A largely helical surface that mixes lysines and an arginine with tyrosines and nonpolar side chains poses a chemical problem: a binder must accommodate charged and oily groups side by side. Here that surface belongs to a putative nucleotidyltransferase from Streptococcus, and the binder is an antibody Fv.

Target sequence: MLHHYLNTARTQMNKYLSGDKVKPKKYFYALRPILACRWIEKYHSIPPILFDDLVKELLPDEMKEHVSRLLDIKINSPEGMEIEPIKPIQDYILDNIQELDAYIQNVTEEKKEWETLNQFFLEELGHD

Starting design: VH: QVQLQQWGAGLLKPSETLSLTCGVYGESYSDDSWSWVRQPPGKRLEWIGEIFSKGRTEYHPSLKSRVTISLDMSKNQFSLNLTSVTAADTAVYFCARVDDDLDQAFDPWGQGTLVTVSS VL: DIQMTQSPSFVSASVGDRVTITCRASQGIFDELAWYQQKPGKAPKLVIYAADNLQSGVPSRFSGSGSGTEFTLTISSLQPEDFATYYCQHVAPYPSFGQGTKLEIK

This is the structural model for those sequences.
């Protein structure tokens, strides 16, 4: 689950959010999977579908005003309107991608260590 | 309305390079991207990759080492090159617009080109 | 990779029947799903985008629903022109398609 959501966030950032101008709706293409990752990290369960549920549970307090303003821009703007990148949201997305990538690497290394130990124990037991 | 028409050679030998071109007719470049998809006989559609109007590309990881998608803005065309083909690359190849207003769904599609790689 | 699994693989139905086709994603994809109709020898045609939005020019007897991991395409009263193969598609980050559901006349 985590690999999918993190790859989605990274790819959407690269596709739509790396330029001089961005569409407000494209921020949600990266934010939803990031918050889904944070849900899985915290609760080890299937994330809720609704963005509002993810935001209420997982979005840091300092980011709530920025995302609320982004939502206001999206609602009140013509479809397809471009804006200057919103630095706090850009930084939040990039920082979370980096942190979640490190988290996933740590979980993967621990799994490899446990699999190696389990295989060693199975081989010792099988020599009975 | 955007229309897509595609062309290129349909019969290849192993190790050759598949080369297809898709012509884009109508107005729709600012927010769209352009994709290639293939369908092996009797099997599901497989996404190959896409190119954005500014030239950035994304490729399916399993094909990334062999595939190049290019855009010629002066001719309103984009192309697919797939190197070192084998029989496993036999399929109908489609170009498609990735429509930003349709939340990245594919519409329209080209007419398709059957590419057969002989044994 | 997200795997898209459709059921059933085949439907045999009569004109006027209500038909429901299911698509299941291996992981949550929110509403990022499209449905396509494909007739033999033709390119796919977009029917539904973003899970439940009807594409322009598609008859209102088609509808989509679902979110997360489970999605449905419904044809409320089957017409002769609706006999085709239907594919679901996850649109990002790497688009992937279901194996298809072939709808045949009974």
């Amino acid at each position: 689950m985590l690999h999918h959501y993190l790859n989605t966030a990274r790819t959407q950032m690269n596709k739509y959010l790396s330029g001089d101008k961005v569409k407000p709706k494209k921020y949600f293409y990266a934010l939803r999977p990031i918050l889904a990752c944070r849900w899985i990290e915290k609760y080890h369960s299937i994330p809720p579908i609704l963005f509002d549920d993810l935001v209420k549970e997982l979005l840091p307090d300092e980011m709530k005003e920025h995302v609320s303003r982004l939502l206001d821009i999206k609602i009140n703007s013509p479809e397809g309107m471009e804006i200057e990148p919103i630095k706090p949201i850009q930084d939040y997305i990039l920082d979370n991608i980096q942190e979640l990538d490190a988290y996933i690497q740590n979980v993967t290394e621990e799994k490899k260590e446990w699999e190696t130990l389990n295989q060693f124990f199975l081989e010792e037991l099988g020599h009975d | 309305q955007v229309q897509l028409q595609q062309w290129g050679a349909g019969l290849l030998k192993p190790s050759e390079t598949l080369s297809l071109t898709c012509g884009v007719y109508g107005e729709s470049y600012s927010d769209d991207s352009w994709s290639w998809v293939r369908q092996p006989p009797g099997k599901r559609l497989e996404w190959i990759g896409e190119i954005f109007s500014k030239g950035r590309t994304e490729y399916h990881p399993s094909l990334k080492s062999r595939v190049t998608i290019s855009l010629d803005m002066s001719k309103n065309q984009f192309s697919l090159n797939l190197t070192s083909v084998t029989a496993a690359d036999t399929a109908v190849y489609f170009c498609a617009r990735v429509d930003d207003d349709l939340d990245q769904a594919f519409d329209p599609w080209g007419q398709g080109t059957l590419v057969t790689v002989s044994s | 990779d997200i795997q898209m699994t459709q059921s059933p693989s085949f439907v045999s139905a009569s004109v006027g029947d209500r038909v429901t086709i299911t698509c299941r994603a291996s992981q949550g994809i929110f509403d990022e799903l499209a449905w396509y109709q494909q007739k033999p020898g033709k390119a796919p045609k977009l029917v539904i985008y973003a899970a439940d939005n009807l594409q322009s020019g598609v008859p209102s007897r088609f509808s989509g629903s679902g979110s997360g991991t489970e999605f449905t395409l419904t044809i409320s009263s089957l017409q002769p022109e609706d006999f085709a193969t239907y594919y679901c598609q996850h649109v990002a980050p790497y688009p992937s398609f279901g194996q298809g559901t072939k709808l045949e006349i009974k």

Residues are numbered sequentially along each chain, not by an antibody scheme. All structures and effects on binding are computed predictions, not measurements. Each variant is built on and compared with the template, the best design so far.

## Variant 1: light E32D

Q: Light E32 forms a salt bridge with target R32. What happens when E32D shortens it by one carbon?

A: Predicted binding is about the same, and the template stays. Aspartate still reaches target R32, so either length of acid seems to serve.

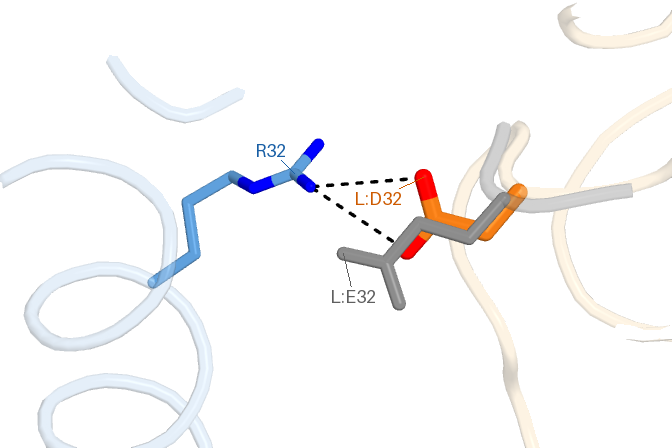
Light E32D, with the old side chain in gray, the new one in orange and target R32 in blue. Here and below, any dashes link polar atoms that lie close in one sampled model; a bond that most other predictions lack is treated as absent in the text.

## Variant 2: light G28R

Q: The backbone of light G28 hydrogen-bonds to target Y5. How does G28R, which adds a long, positive side chain, fare?

A: It is a far poorer predicted binder and is dropped. No reliable pose emerges, so contacts cannot explain the loss. Added bulk, added charge or the loss of glycine's backbone freedom could be responsible.

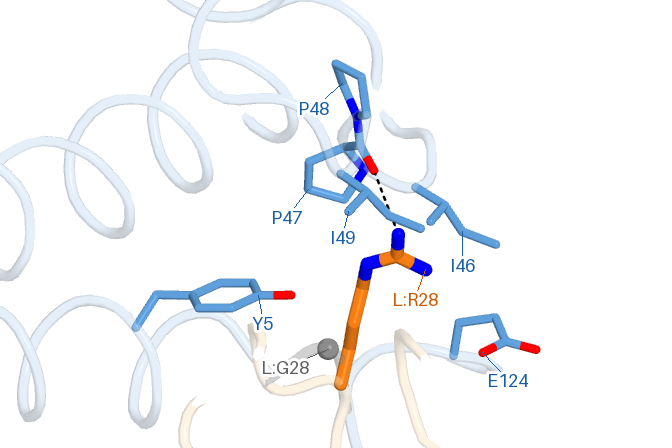
Light G28R with target Y5, I46, P47, P48 and I49.

## Variant 3: heavy E50T and F52L

Q: Heavy E50 pairs with the charge of target K15, while heavy F52 rests against the same lysine. What follows from E50T with F52L?

A: The variant underperforms in silico, leaving the template in place. Its pose is uncertain. Target K15 probably loses both an acidic and an aromatic partner, but their contributions cannot be separated.

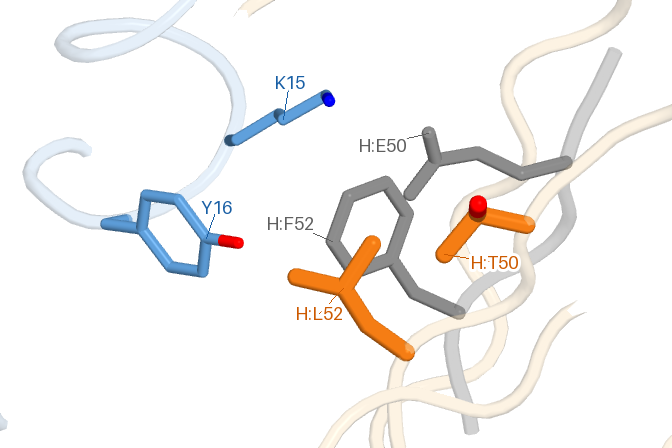
Heavy E50T and F52L with target K15 and Y16.

## Variant 4: heavy F52Y and R56S

Q: Heavy F52 lies against target K15, and heavy R56 only grazes target N14. What do F52Y and R56S do together?

A: They are predicted to strengthen binding, and both enter the template. Heavy Y52 contacts target K15 and Y16, heavy S56 has no lasting contact, and heavy K54 gains a salt bridge to target E82. Broader ring contact may help, as may one fewer positive charge near a lysine-rich surface. Neither mutation is tested alone.

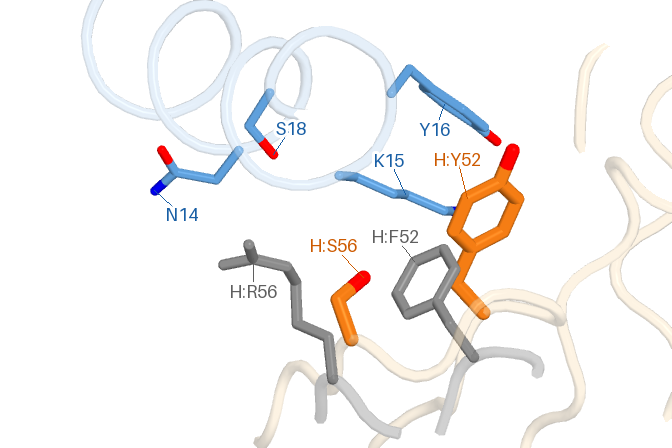
Heavy F52Y and R56S with target N14, K15, Y16 and S18.

## Variant 5: heavy Y52G and light P93L

Q: Heavy Y52 leans on target K15 and Y16, and light P93 on target T11 and Q12. What comes of combining heavy Y52G with light P93L?

A: This is expected to be a weaker binder and is not kept. There is no dependable pose. Losing the ring is a plausible cause, consistent with variant 3, though the larger leucine could also contribute.

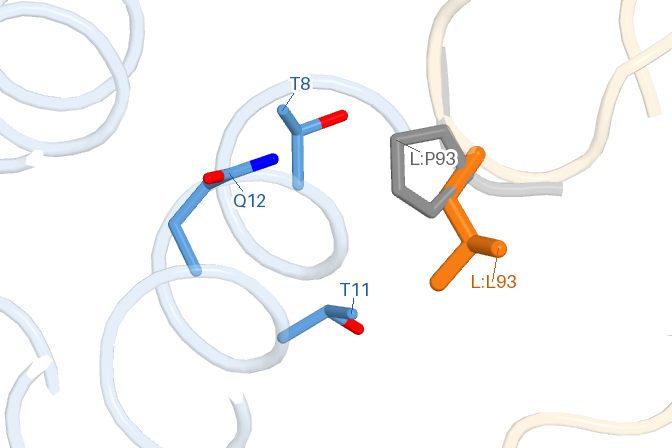
Light P93L with target T8, T11 and Q12.

## Variant 6: heavy D100S

Q: In this template, heavy D100 in CDR-H3 forms salt bridges with target K25 and K26. How does the small, neutral serine of D100S compare?

A: The mutation is predicted to weaken binding, so aspartate stays. The pose is unresolved, but this single change suggests that a hydroxyl cannot replace a negative charge between these lysines.

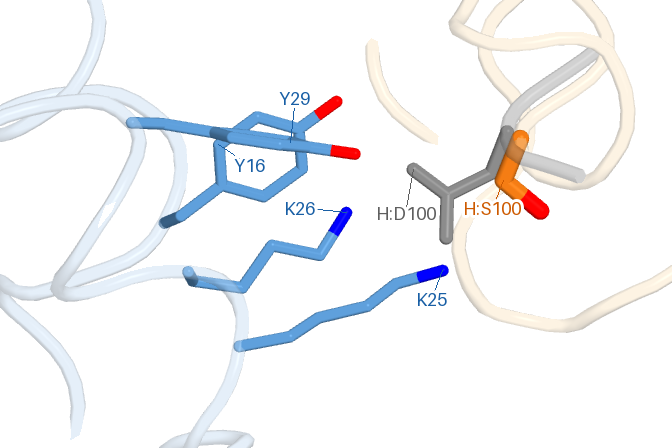
Heavy D100S, laid onto the template's pose, with target Y16, K25, K26 and Y29.

## Variant 7: heavy S33R and light D31N

Q: Heavy S33 hydrogen-bonds to target K15, and light D31 makes a salt bridge with target R32. What is the effect of heavy S33R plus light D31N?

A: The pair underperforms badly in silico and is discarded. With no trustworthy pose, the cause is open: arginine may crowd and repel target K15, while asparagine removes a charge facing target R32.

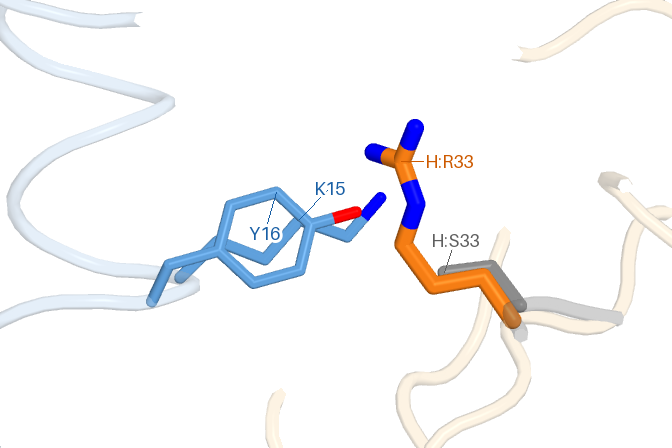
Heavy S33R, laid onto the template's pose, with target K15 and Y16.

## Variant 8: light D31F

Q: What if light D31, the salt-bridge partner of target R32, becomes aromatic through D31F?

A: The result is a poorer predicted binder, and the template stands. Phenylalanine finds no stable partner and the pose shifts, separating heavy D31 from target K23 and heavy K54 from target E82. The light-chain acid probably helps hold the binder in position, which also fits variant 7.

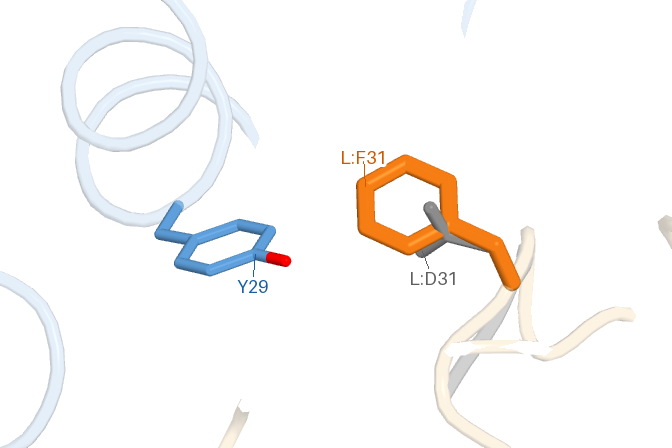
Light D31F with target Y29, the old binder laid onto the new pose.

## Variant 9: heavy Q104D

Q: Heavy Q104 makes only glancing contact with target Q12, K15, Y16 and Y29. How does the shorter, acidic side chain of Q104D fare?

A: It outperforms the template in silico and is carried forward. Heavy D104 forms a salt bridge with target K15, and both hydrogen-bonds to and rests against target Y16. Nearby, heavy D100 gains contact with target Y16, heavy D103 settles against target Y29, and heavy D101 pairs with target K23 while leaving the like charge of target E79. The bridge from heavy K54 to target E82 is lost. The new acid appears to seat the whole loop better.

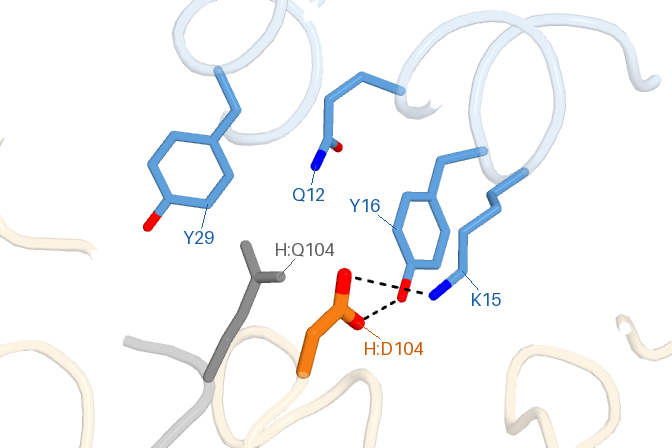
Heavy Q104D with target Q12, K15, Y16 and Y29.

## Variant 10: light F30G

Q: The ring of light F30 nestles against target Y5, R32 and P33. What happens when F30G removes it?

A: A much weaker binder is expected, so phenylalanine remains. The variant cannot be placed reliably. The ring likely buries nonpolar surface that glycine cannot cover, and glycine may also loosen the loop.

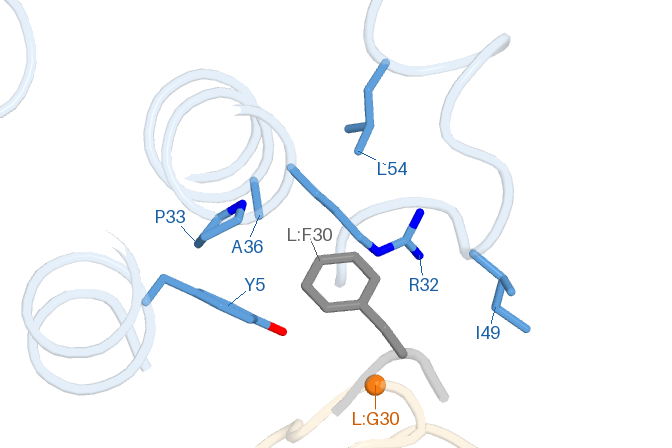
Light F30G with target Y5, R32, P33, A36, I49 and L54.

## Variant 11: light A92Q and P93A

Q: In CDR-L3, light A92 brushes target H4 and T8, while light P93 sits against target N7, T8 and T11. What do A92Q and P93A bring?

A: They give a better predicted binder, which becomes the template. Light Q92 hydrogen-bonds to target H4 and contacts target T8. Light A93 stays against target N7 and T8, adding a backbone hydrogen bond to the latter. Light Y94 now meets target N7, and light F30 trades target Y5 for L54. Glutamine's reach and the backbone NH that proline lacks may both help, but neither is isolated.

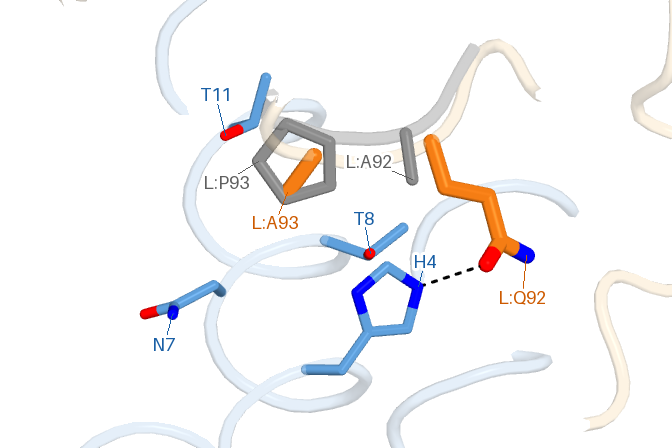
Light A92Q and P93A with target H4, N7, T8 and T11.

## Variant 12: heavy D101S and light G28R

Q: Heavy D101 has a salt bridge to target K23, and the light G28 backbone bonds to target Y5. How do heavy D101S and light G28R perform together?

A: They are predicted to weaken binding greatly, and neither is kept. Heavy S101 makes no persistent contact. Light R28 retains the backbone bond, touches target I46 and I49, and hydrogen-bonds to the backbone of target P47. However, light F30 loses target L54, heavy D103 no longer lies against target Y29, and light Q92 switches its hydrogen bond from target H4 to Q12. The lost bridge may matter, though variant 2 suggests arginine alone is costly.

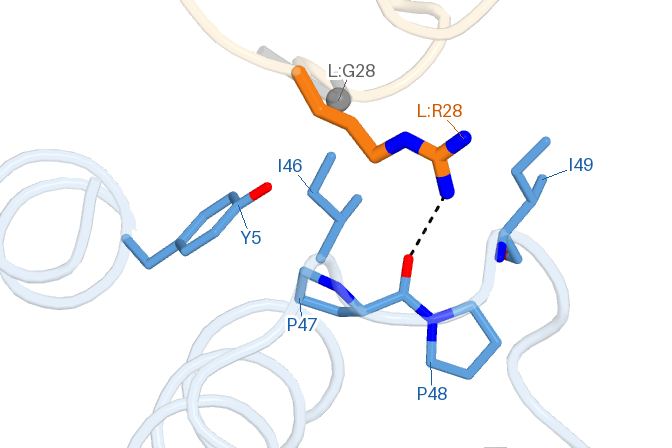
Light G28R with target Y5, I46, P47, P48 and I49.

## Variant 13: light V91T

Q: Light V91 has no consistent contact with the target. What does the similarly shaped but polar V91T do?

A: Predicted binding hardly moves, and the template keeps valine. Threonine likewise lacks a regular partner, which may explain the tolerance. Elsewhere, light E32 gains contact with target Y29 and heavy Y52 loses target N14.

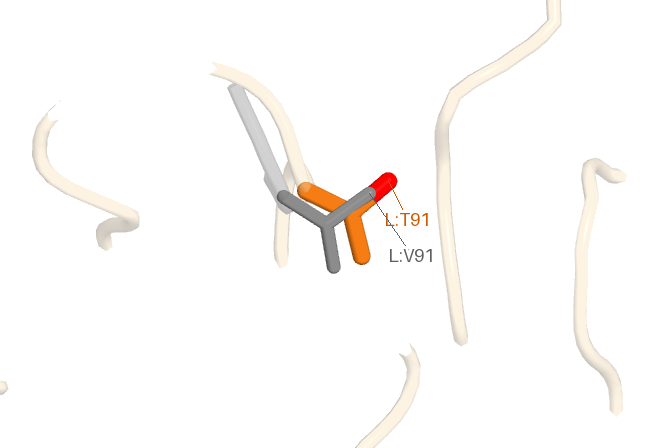
Light V91T, with no target residue close enough to be drawn.

## Variant 14: heavy D103T and light G28K

Q: Heavy D103 forms a salt bridge with target K25 and lies against target Y29, hydrogen-bonding to it. Light G28 bonds through its backbone to target Y5. What results from heavy D103T with light G28K?

A: This is a far poorer predicted binder, and the template is unchanged. Heavy T103 still touches target Y29 but loses both polar interactions. Light K28 makes the same contacts as the arginine in variant 12, while light A93 loses target T8 and light F30 swaps target L54 for Y5. Either mutation may be responsible, although every variant with a long, positive residue at light position 28 fares badly.

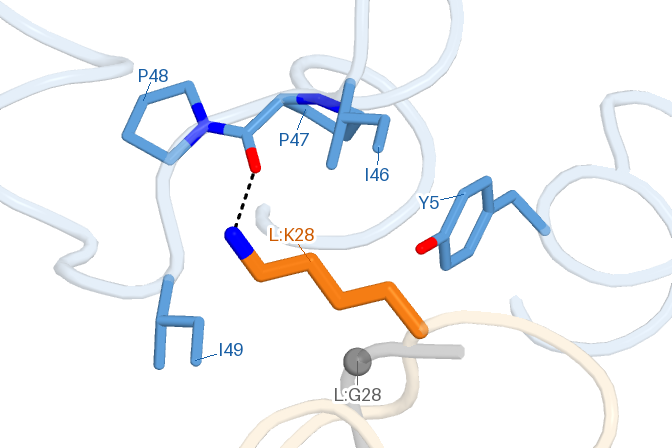
Light G28K with target Y5, I46, P47, P48 and I49.

## What the predictions favor

The best design is variant 11, carrying heavy F52Y, R56S and Q104D with light A92Q and P93A. It is expected to be a far stronger binder than the start, and its interface is modelled with confidence.

Final design: VH: QVQLQQWGAGLLKPSETLSLTCGVYGESYSDDSWSWVRQPPGKRLEWIGEIYSKGSTEYHPSLKSRVTISLDMSKNQFSLNLTSVTAADTAVYFCARVDDDLDDAFDPWGQGTLVTVSS VL: DIQMTQSPSFVSASVGDRVTITCRASQGIFDELAWYQQKPGKAPKLVIYAADNLQSGVPSRFSGSGSGTEFTLTISSLQPEDFATYYCQHVQAYPSFGQGTKLEIK

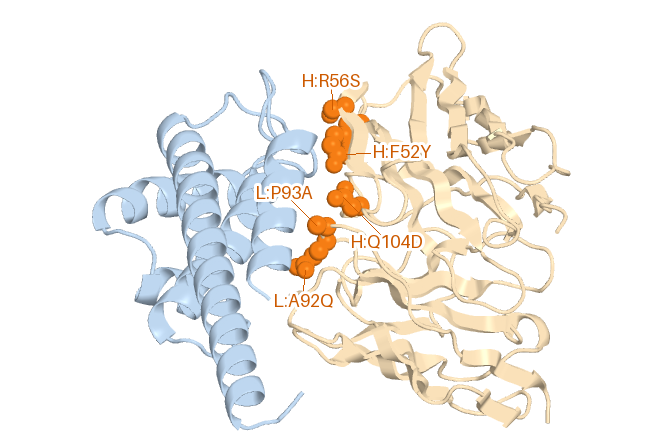
The final complex, with the target in pale blue, the binder in pale orange and side chains that differ from the start as orange spheres.

The predictions favor acids facing the target's positive residues. Single mutations support aspartate at heavy 100 by target K23 and K26, at heavy 104 by target K15, and at light 31 by target R32. Light 32 accepts either acid. Heavy E50, D101 and D103 also form salt bridges, though they are changed only alongside other positions.

Around these charges, the predictions favor aromatic rings at light 30 and probably heavy 52, and the pairing of light Q92 and A93 for hydrogen bonds to target H4 and T8. They argue against neutralizing those acids, stripping the rings, or replacing light G28 with a long, positive residue, even one that adds contacts. More tentatively, they favor a small, polar side chain over arginine at heavy 33, beside target K15.